# Fitting a nanobody to a bacterial SCP2 domain

This site on a bacterial SCP2 domain-containing protein poses a mixed chemical problem. Its helices present aromatic rings that favor burial, while its strands offer backbone groups that need hydrogen-bond partners. Charged side chains lie among both. Nothing here has been assayed: every structure and every effect on binding is a model's prediction.

Target sequence: MKSEAAIQHYFNQYLPGFMGQPLIKNLLSLSATFWIEIVDQGCWSLTIEKGILTKVTQGVQAGAFGFRLDSETFLAVAQNTLSPQKSFFTGKTKISGNFYEALRTATALEEFFQRYPYPETTMEG

Starting nanobody: EVQLVESGGGLVQAGGFLRLSCELRGSTISSYDMAWFRQAPGKEREFVAGMNRGGTPSEFVKGRFTISRDNAKSTVYLQMSSLKPEDTAIYFCARIEDVEGDGGFFVLAYWGRGTQVTVSS

Computed backbone of the complex, before any changes:
Amino acid sequence: MKSEAAIQHYFNQYLPGFMGQPLIKNLLSLSATFWIEIVDQGCWSLTIEKGILTKVTQGVQAGAFGFRLDSETFLAVAQNTLSPQKSFFTGKTKISGNFYEALRTATALEEFFQRYPYPETTMEG
Amino acid sequence: EVQLVESGGGLVQAGGFLRLSCELRGSTISSYDMAWFRQAPGKEREFVAGMNRGGTPSEFVKGRFTISRDNAKSTVYLQMSSLKPEDTAIYFCARIEDVEGDGGFFVLAYWGRGTQVTVSS
């Protein structure tokens, strides 16, 4: 699956499949609304309420913090081959808005990516 | 040239206490958002705590680690309590930068060399 199609599948199909259920223990204390911009692909806003993903929508949520990264970097994070924090400190992911809440949220989400790595692979060619 | 100097690491027994220091040389520390990260053996760096320029803390290891600062000494502190062997890591201080100065996006631009914390069981 090409990266463009994988990004669309992740946000429109894979990630919404987790809505309405507690994901992992570290997220149970997390309540946040934030957005993820994938360069040249689009932007999606996510809402987590006490560890439960309750909303995935297209677009930037005004007033929320966000992340900007390219498709390659996001898929590496989602597939658990690059940690969210390493993507930030190597300059591959930029942060908009409340920097510390973004870092705290990224740290909390690391366990989600570890437990539920995106199953699409580059081996299908 | 910006320099971040961490100190205060060492060997400590489980249940013990340490205070790490990070001195920002050449600038006033209250002019910057600051963060602490740690890197355990075989693991990636992870966020521990931060303090914005207004003095508001944000702490991921809630209840055990507290961030504070002393503006006169241009130093941010990480007070660590109830230490556990899994807290063993190199602890790094970082200064947060506004990319291109437009307030739109931020990165971590300046890092210290780190200070080793080792917690024995």
């Amino acid at each position: 699956m090409k990266s463009e199609a994988a990004i669309q599948h992740y946000f429109n199909q894979y990630l919404p499949g987790f809505m309405g259920q507690p994901l992992i223990k570290n997220l149970l204390s997390l309540s946040a609304t934030f957005w993820i911009e994938i360069v040249d692909q689009g932007c999606w806003s996510l809402t987590i309420e006490k560890g439960i993903l309750t909303k995935v929508t297209q677009g930037v949520q005004a007033g929320a913090f966000g992340f900007r990264l390219d498709s390659e970097t996001f898929l590496a994070v989602a597939q658990n081959t690059l940690s969210p924090q390493k993507s930030f400190f190597t300059g591959k992911t930029k942060i908009s808005g409340n920097f510390y809440e973004a870092l705290r949220t990224a740290t909390a989400l690391e366990e989600f990516f570890q437990r539920y790595p995106y199953p699409e692979t580059t081996m299908e060619g | 040239e910006v320099q971040l100097v961490e100190s205060g690491g060492g060997l400590v027994q489980a249940g013990g206490f340490l205070r790490l220091s990070c001195e920002l040389r050449g600038s006033t520390i209250s002019s910057y958002d600051m963060a602490w990260f740690r890197q355990a053996p075989g693991k990636e760096r992870e966020f521990v705590a931060g303090m914005n320029r207004g003095g508001t803390p944000s702490e991921f290891v809630k209840g055990r680690f507290t961030i504070s600062r002393d503006n006169a000494k241009s130093t941010v502190y990480l007070q660590m309590s109830s230490l556990k062997p899994e807290d063993t890591a190199i602890y790094f201080c970082a200064r947060i930068e506004d990319v291109e100065g437009d307030g739109g996006f931020f990165v971590l631009a300046y890092w210290g060399r780190g200070t080793q914390v080792t917690v024995s069981s």

Numbering is sequential along each chain and follows no antibody scheme. Initially, the binder's CDR1 and CDR2 loops meet target Tyr100, its CDR3 reaches target Lys94 to Ser96, and its framework rests against the helices. Each candidate is built from and compared with the baseline, the best design so far.

## G50E+F105M

Variant G50E+F105M is predicted to be a compromised binder. In the baseline, binder Gly50 grazes target Tyr100, and binder Phe105 lies against target Trp35, Arg68 and Lys94 to Ser96. The candidate cannot be placed reliably, so added bulk and charge at 50 and the missing ring at 105 both remain suspects.

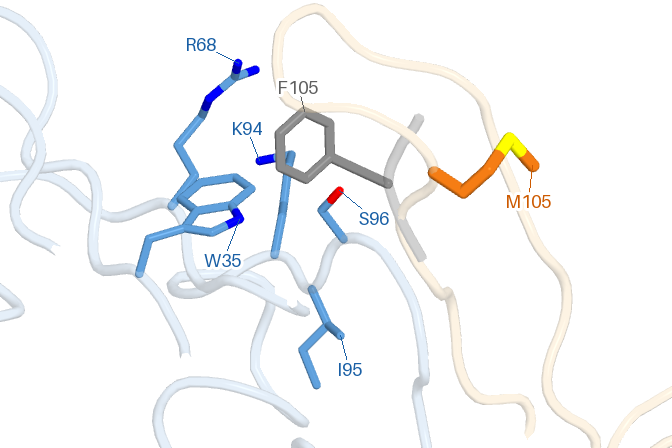
F105M overlaid on the baseline pose near target Trp35, Arg68 and Lys94 to Ser96, with the old side chain gray, the new one orange and target residues blue. These views use one predicted model apiece and draw its polar contacts as dashes; the discussion ignores those that don't recur across predictions.

## D98Q+F105R

Introduced into the binder, D98Q+F105R improves predicted affinity and becomes the baseline. Binder Asp98 has no steady partner, whereas glutamine's amide hydrogen-bonds to the backbone of target Gly97. Arg105 trades phenylalanine's broad packing for a backbone hydrogen bond to target Ser96. Binder Gly104 and Phe106 lose their hydrogen bonds, while Val107 gains target Phe99. The gain may reflect this CDR3 rearrangement and belongs to the pair.

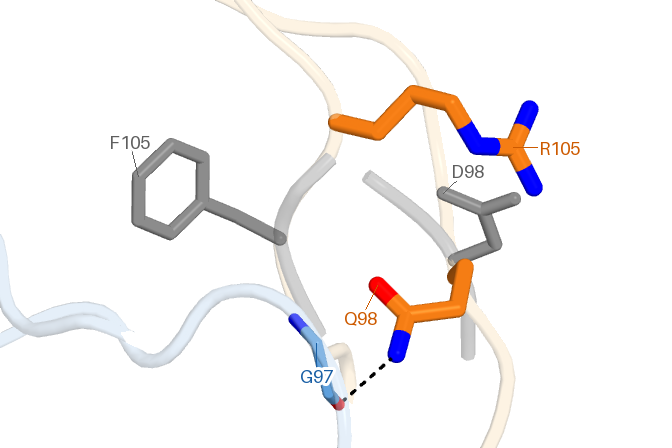
D98Q+F105R near target Gly97, with the old binder overlaid on the new pose.

## N52S+S58Y

Bearing N52S+S58Y, the binder is expected to bind more strongly, and both mutations are kept. In CDR2, residue 52 only brushes target Tyr100 before and after. Residue 58 already contacts that ring, but tyrosine offers more surface than serine, a plausible though unisolated source of the gain.

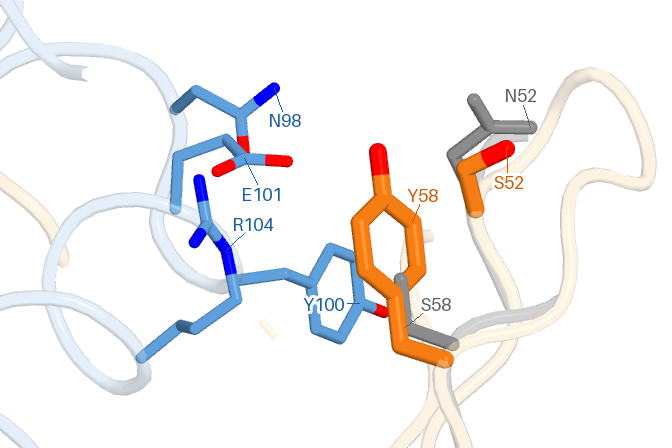
N52S+S58Y beside target Asn98, Tyr100, Glu101 and Arg104.

## A35P+S52F

Variant A35P+S52F is modelled as a severely compromised binder, with no dependable pose. Binder Ala35 and Ser52 make only glancing contact with target Phe99 and Tyr100, respectively. Proline removes a backbone hydrogen-bond donor and phenylalanine demands room, so either could disturb this surface.

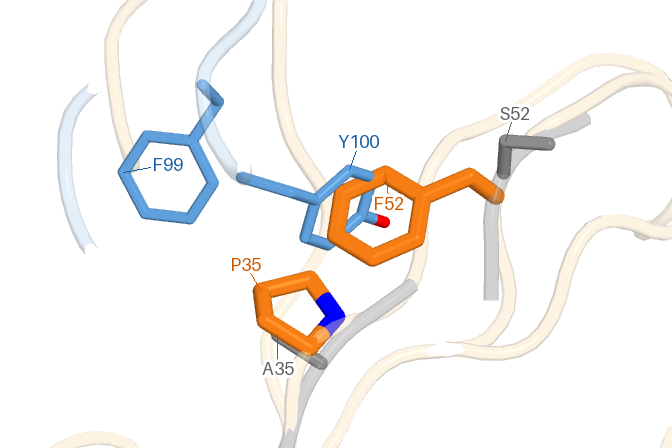
A35P+S52F overlaid on the baseline pose near target Phe99 and Tyr100.

## Y58S+I96N

Y58S+I96N gives a sharply reduced predicted affinity. Binder Tyr58 rests on target Tyr100, and binder Ile96 on target Phe99. Small polar replacements probably cover these rings poorly, although no trustworthy pose emerges to show it.

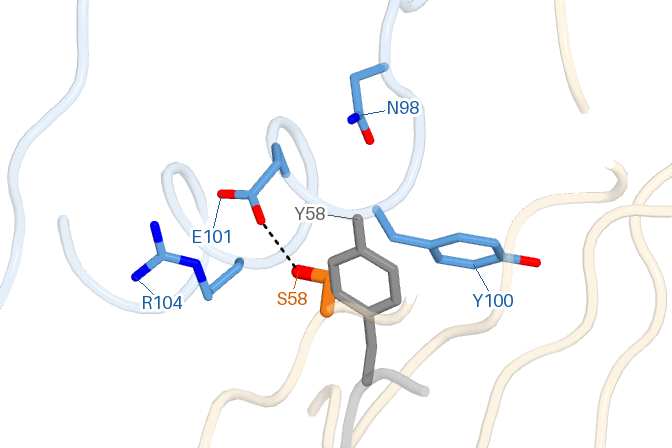
Y58S near target Asn98, Tyr100, Glu101 and Arg104.

## Y58D+V107S

With Y58D+V107S, the binder is expected to bind far less strongly, and its placement is uncertain. Besides the ring contact at 58, this alters binder Val107, which pairs backbones with target Ile95 and nestles among target Phe88, Ile95 and Phe99. Serine could keep the pairing but would suit that oily patch poorly.

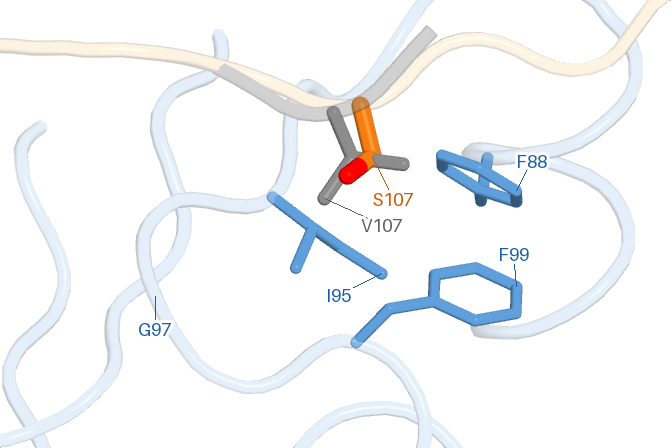
V107S among target Phe88, Ile95, Gly97 and Phe99.

## Y58R

Variant Y58R is predicted to be a much weaker binder. Arginine retains contact with target Tyr100 and even adds a salt bridge to target Glu101, so the contacts do not explain the loss. Repulsion from nearby target Arg104 is one possibility.

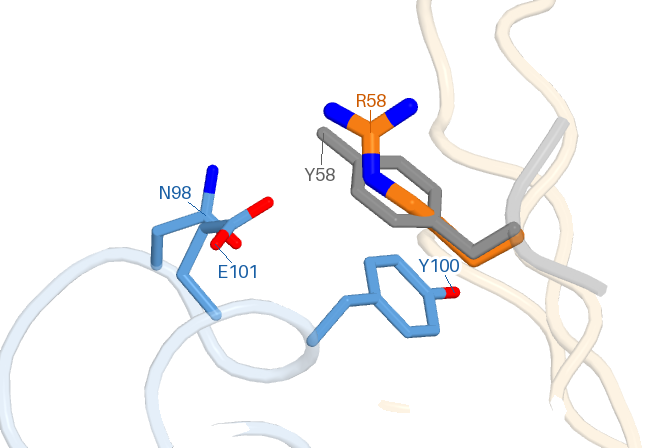
Y58R beside target Asn98, Tyr100 and Glu101.

## G50A+D102I

Introducing G50A+D102I greatly lowers computed affinity and leaves no reliable pose. Alanine adds a methyl group where binder Gly50 skims target Tyr100. Binder Asp102 makes a backbone hydrogen bond with target Arg68, and isoleucine removes its negative charge from a basic neighborhood. Either could be responsible.

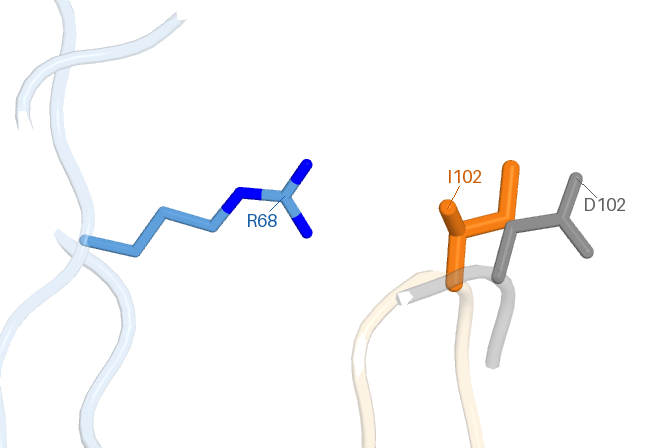
D102I beside target Arg68.

## F106W+L108K

Bearing F106W+L108K, the binder is predicted to bind more strongly and becomes the baseline. Binder Phe106 touches target Arg68, Lys94 and Ser96, and tryptophan's larger ring extends this to target Trp35 and Ile95. Residue 108 has no steady contact in either form, which points to tryptophan without proving its role.

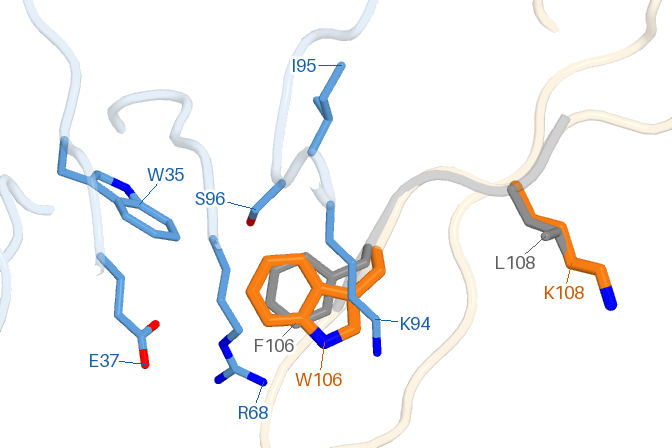
F106W+L108K near target Trp35, Glu37, Arg68 and Lys94 to Ser96.

## A109L

Variant A109L is modelled as an improved binder and is carried forward. Alanine makes no lasting contact, but leucine reaches target Phe88 and Phe99. Binder Val107 gives up target Phe88, while binder Ile96 gains target Tyr100. This single mutation suggests a benefit from covering the phenylalanines with a longer hydrophobic side chain.

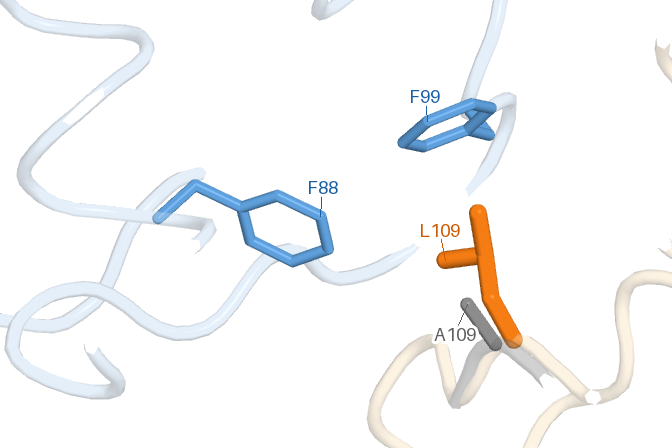
A109L against target Phe88 and Phe99.

## Q98R+R105G

Q98R+R105G gives a compromised predicted affinity. Binder Arg98 keeps the hydrogen bond to target Gly97 but loses glutamine's packing there. Gly105 loses the bond to target Ser96 and only skims the strand. Glycine may loosen the loop, though the two effects cannot be separated.

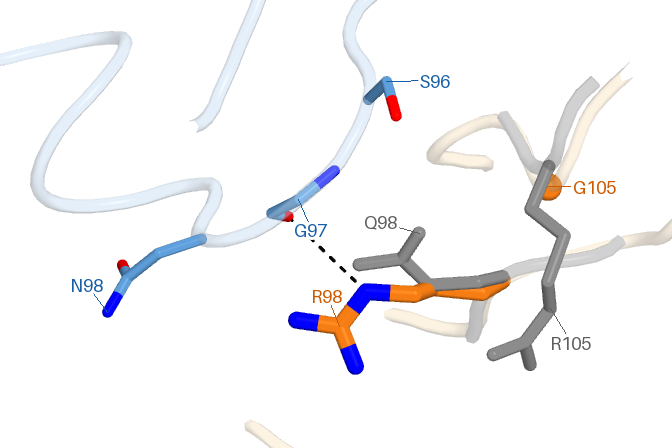
Q98R+R105G near target Ser96, Gly97 and Asn98.

## Y58L+W106G

Carrying Y58L+W106G, the binder is expected to bind far less strongly. Leu58 still meets target Tyr100, exchanging target Glu101 for Arg104. Gly106 scarcely reaches target Lys94, abandoning tryptophan's broad footprint, the likelier cause. The pose shifts, and binder Phe37, Phe60 and Ile96 lose helix contacts.

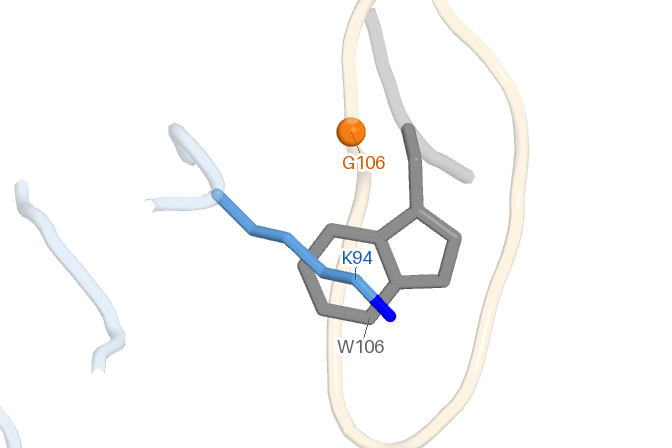
W106G near target Lys94, with the old binder overlaid on the new pose.

## Y58S+R105F

Variant Y58S+R105F is predicted to be badly compromised. Binder Ser58 keeps target Tyr100 but loses Glu101. Phe105 exchanges the bond to target Ser96 for backbone pairing with Ile95 and packing on Ile95 and Phe99. The binder shifts, and its Gln98 releases target Gly97. These new contacts apparently fail to repay what the two reversions cost.

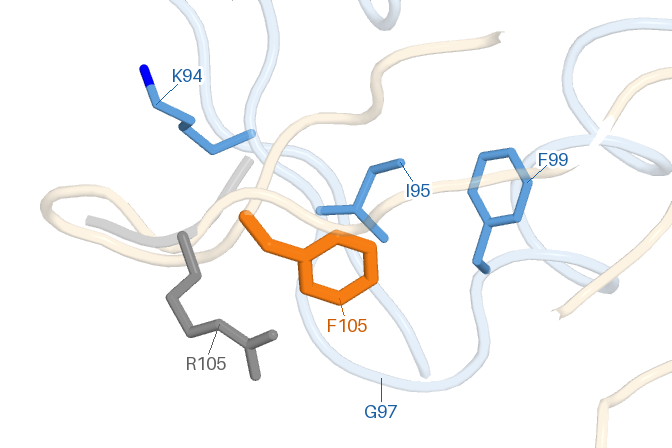
R105F near target Lys94, Ile95, Gly97 and Phe99, with the old binder overlaid on the new pose.

## D33F

Introduced into CDR1, D33F lowers computed affinity. Both side chains contact target Tyr100, but with phenylalanine the backbone hydrogen bonds from binder Met34 and Met51 to that tyrosine disappear. The bulky ring probably displaces it from its polar partners.

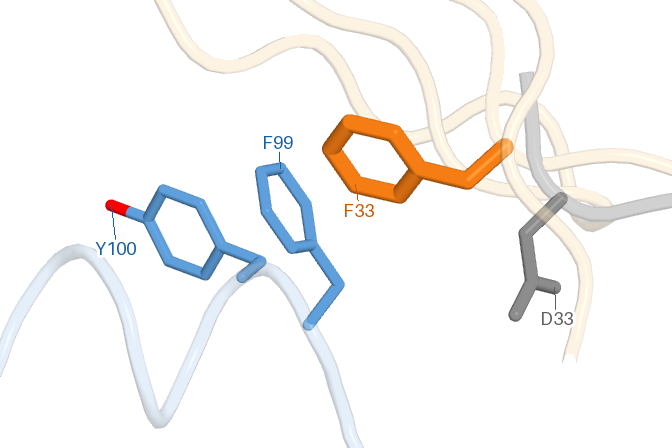
D33F beside target Phe99 and Tyr100.

## R105H

Bearing R105H, the binder has essentially unchanged predicted strength, and the baseline keeps arginine. Histidine preserves the backbone hydrogen bond to target Ser96, suggesting that arginine's length and charge are dispensable.

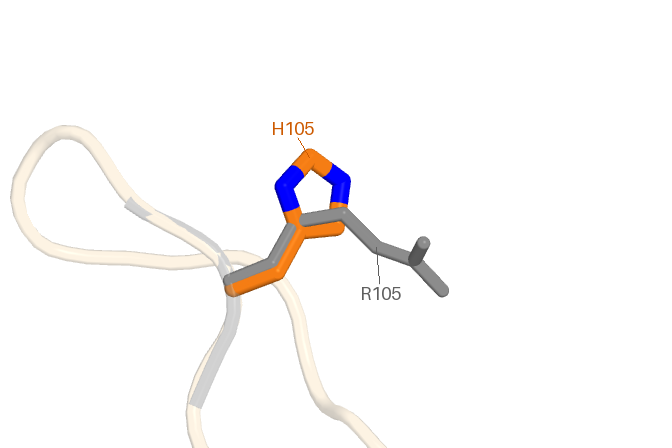
R105H, with no target residue close enough to be drawn.

## I96V

Variant I96V is modelled as equivalent to the baseline, which keeps isoleucine. One carbon shorter, binder Val96 loses target Tyr100 but retains Phe99. Hydrophobic contact with that ring seems sufficient.

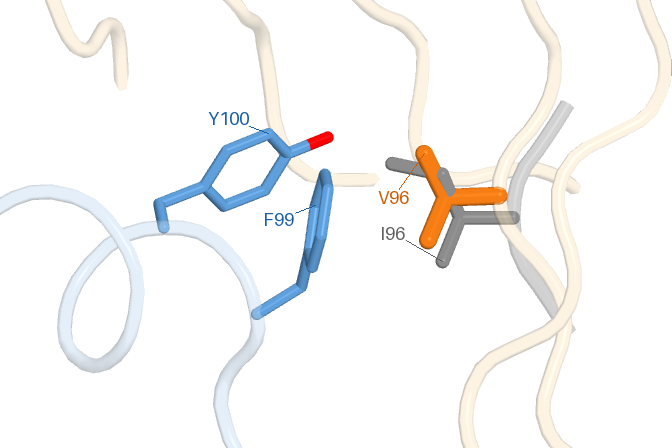
I96V beside target Phe99 and Tyr100.

## Y58E

Y58E conserves predicted affinity, and tyrosine stays in the baseline. Binder Glu58 still lies against target Tyr100, replacing contact with target Glu101 by a salt bridge to target Arg104. That bridge may offset the missing ring. The contrast with Y58R suggests that the sign of the charge matters.

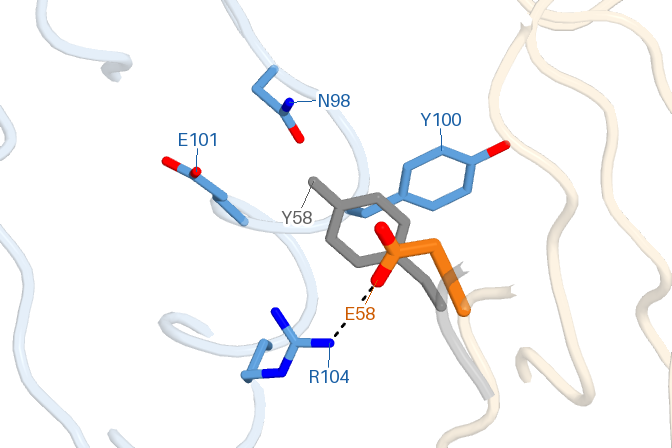
Y58E near target Asn98, Tyr100, Glu101 and Arg104.

## G50D+Y58S

With G50D+Y58S, the binder is expected to bind far less strongly. Binder Asp50 presses on target Tyr100, which glycine only grazes, while Ser58 keeps that ring but loses target Glu101. Binder Asp33, Met34 and Met51 all lose hold of Tyr100. Crowding at 50 is plausible, but the smaller residue at 58 may contribute.

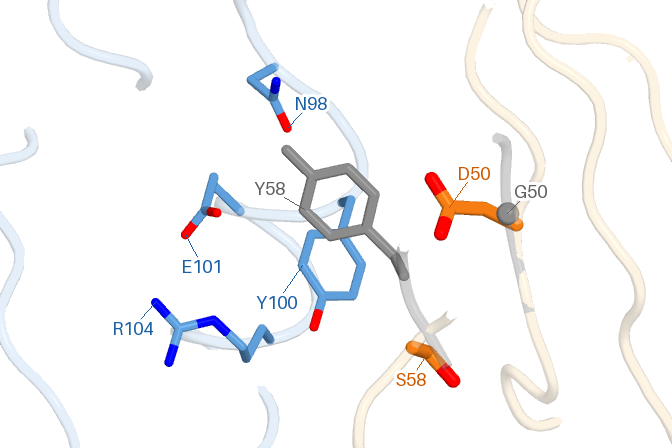
G50D+Y58S near target Asn98, Tyr100, Glu101 and Arg104.

## What this target wants

The best design carries N52S+S58Y+D98Q+F105R+F106W+L108K+A109L. It is predicted to bind far better than the start, through a confidently modelled interface.

Final sequence: EVQLVESGGGLVQAGGFLRLSCELRGSTISSYDMAWFRQAPGKEREFVAGMSRGGTPYEFVKGRFTISRDNAKSTVYLQMSSLKPEDTAIYFCARIEQVEGDGGRWVKLYWGRGTQVTVSS

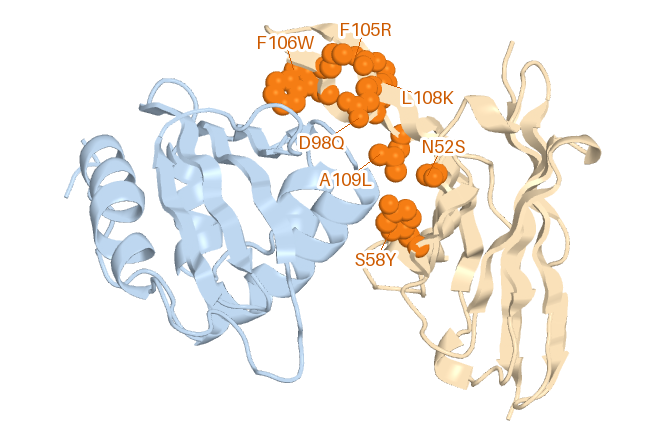
The final complex, with the target pale blue, the binder pale orange and side chains that differ from the start as orange spheres.

Around target Tyr100, the predictions favor preserving the backbone hydrogen bonds from binder Met34 and Met51, with Asp33 alongside and tyrosine or glutamate at 58. Glycine looks safest at 50, although its replacements never appear alone.

Against target Phe88, Phe89 and Phe99, they favor hydrophobic cover: isoleucine or valine at binder 96, Val107, Leu109, and framework Phe37 and Trp111. Along the strands, the favored binder combines the broad ring of Trp106 with backbone bonds from Val107 and from arginine or histidine at 105. Its Gln98 bonds to target Gly97, and its Asp102 forms a salt bridge with target Lys94.

The predictions disfavor arginine at binder 58 and phenylalanine at 33. Paired mutations also caution against small polar residues at 58, 96 and 107, and glycine at 105 or 106. Above all, avoid adding contacts that cost target Tyr100 its hydrogen bonds.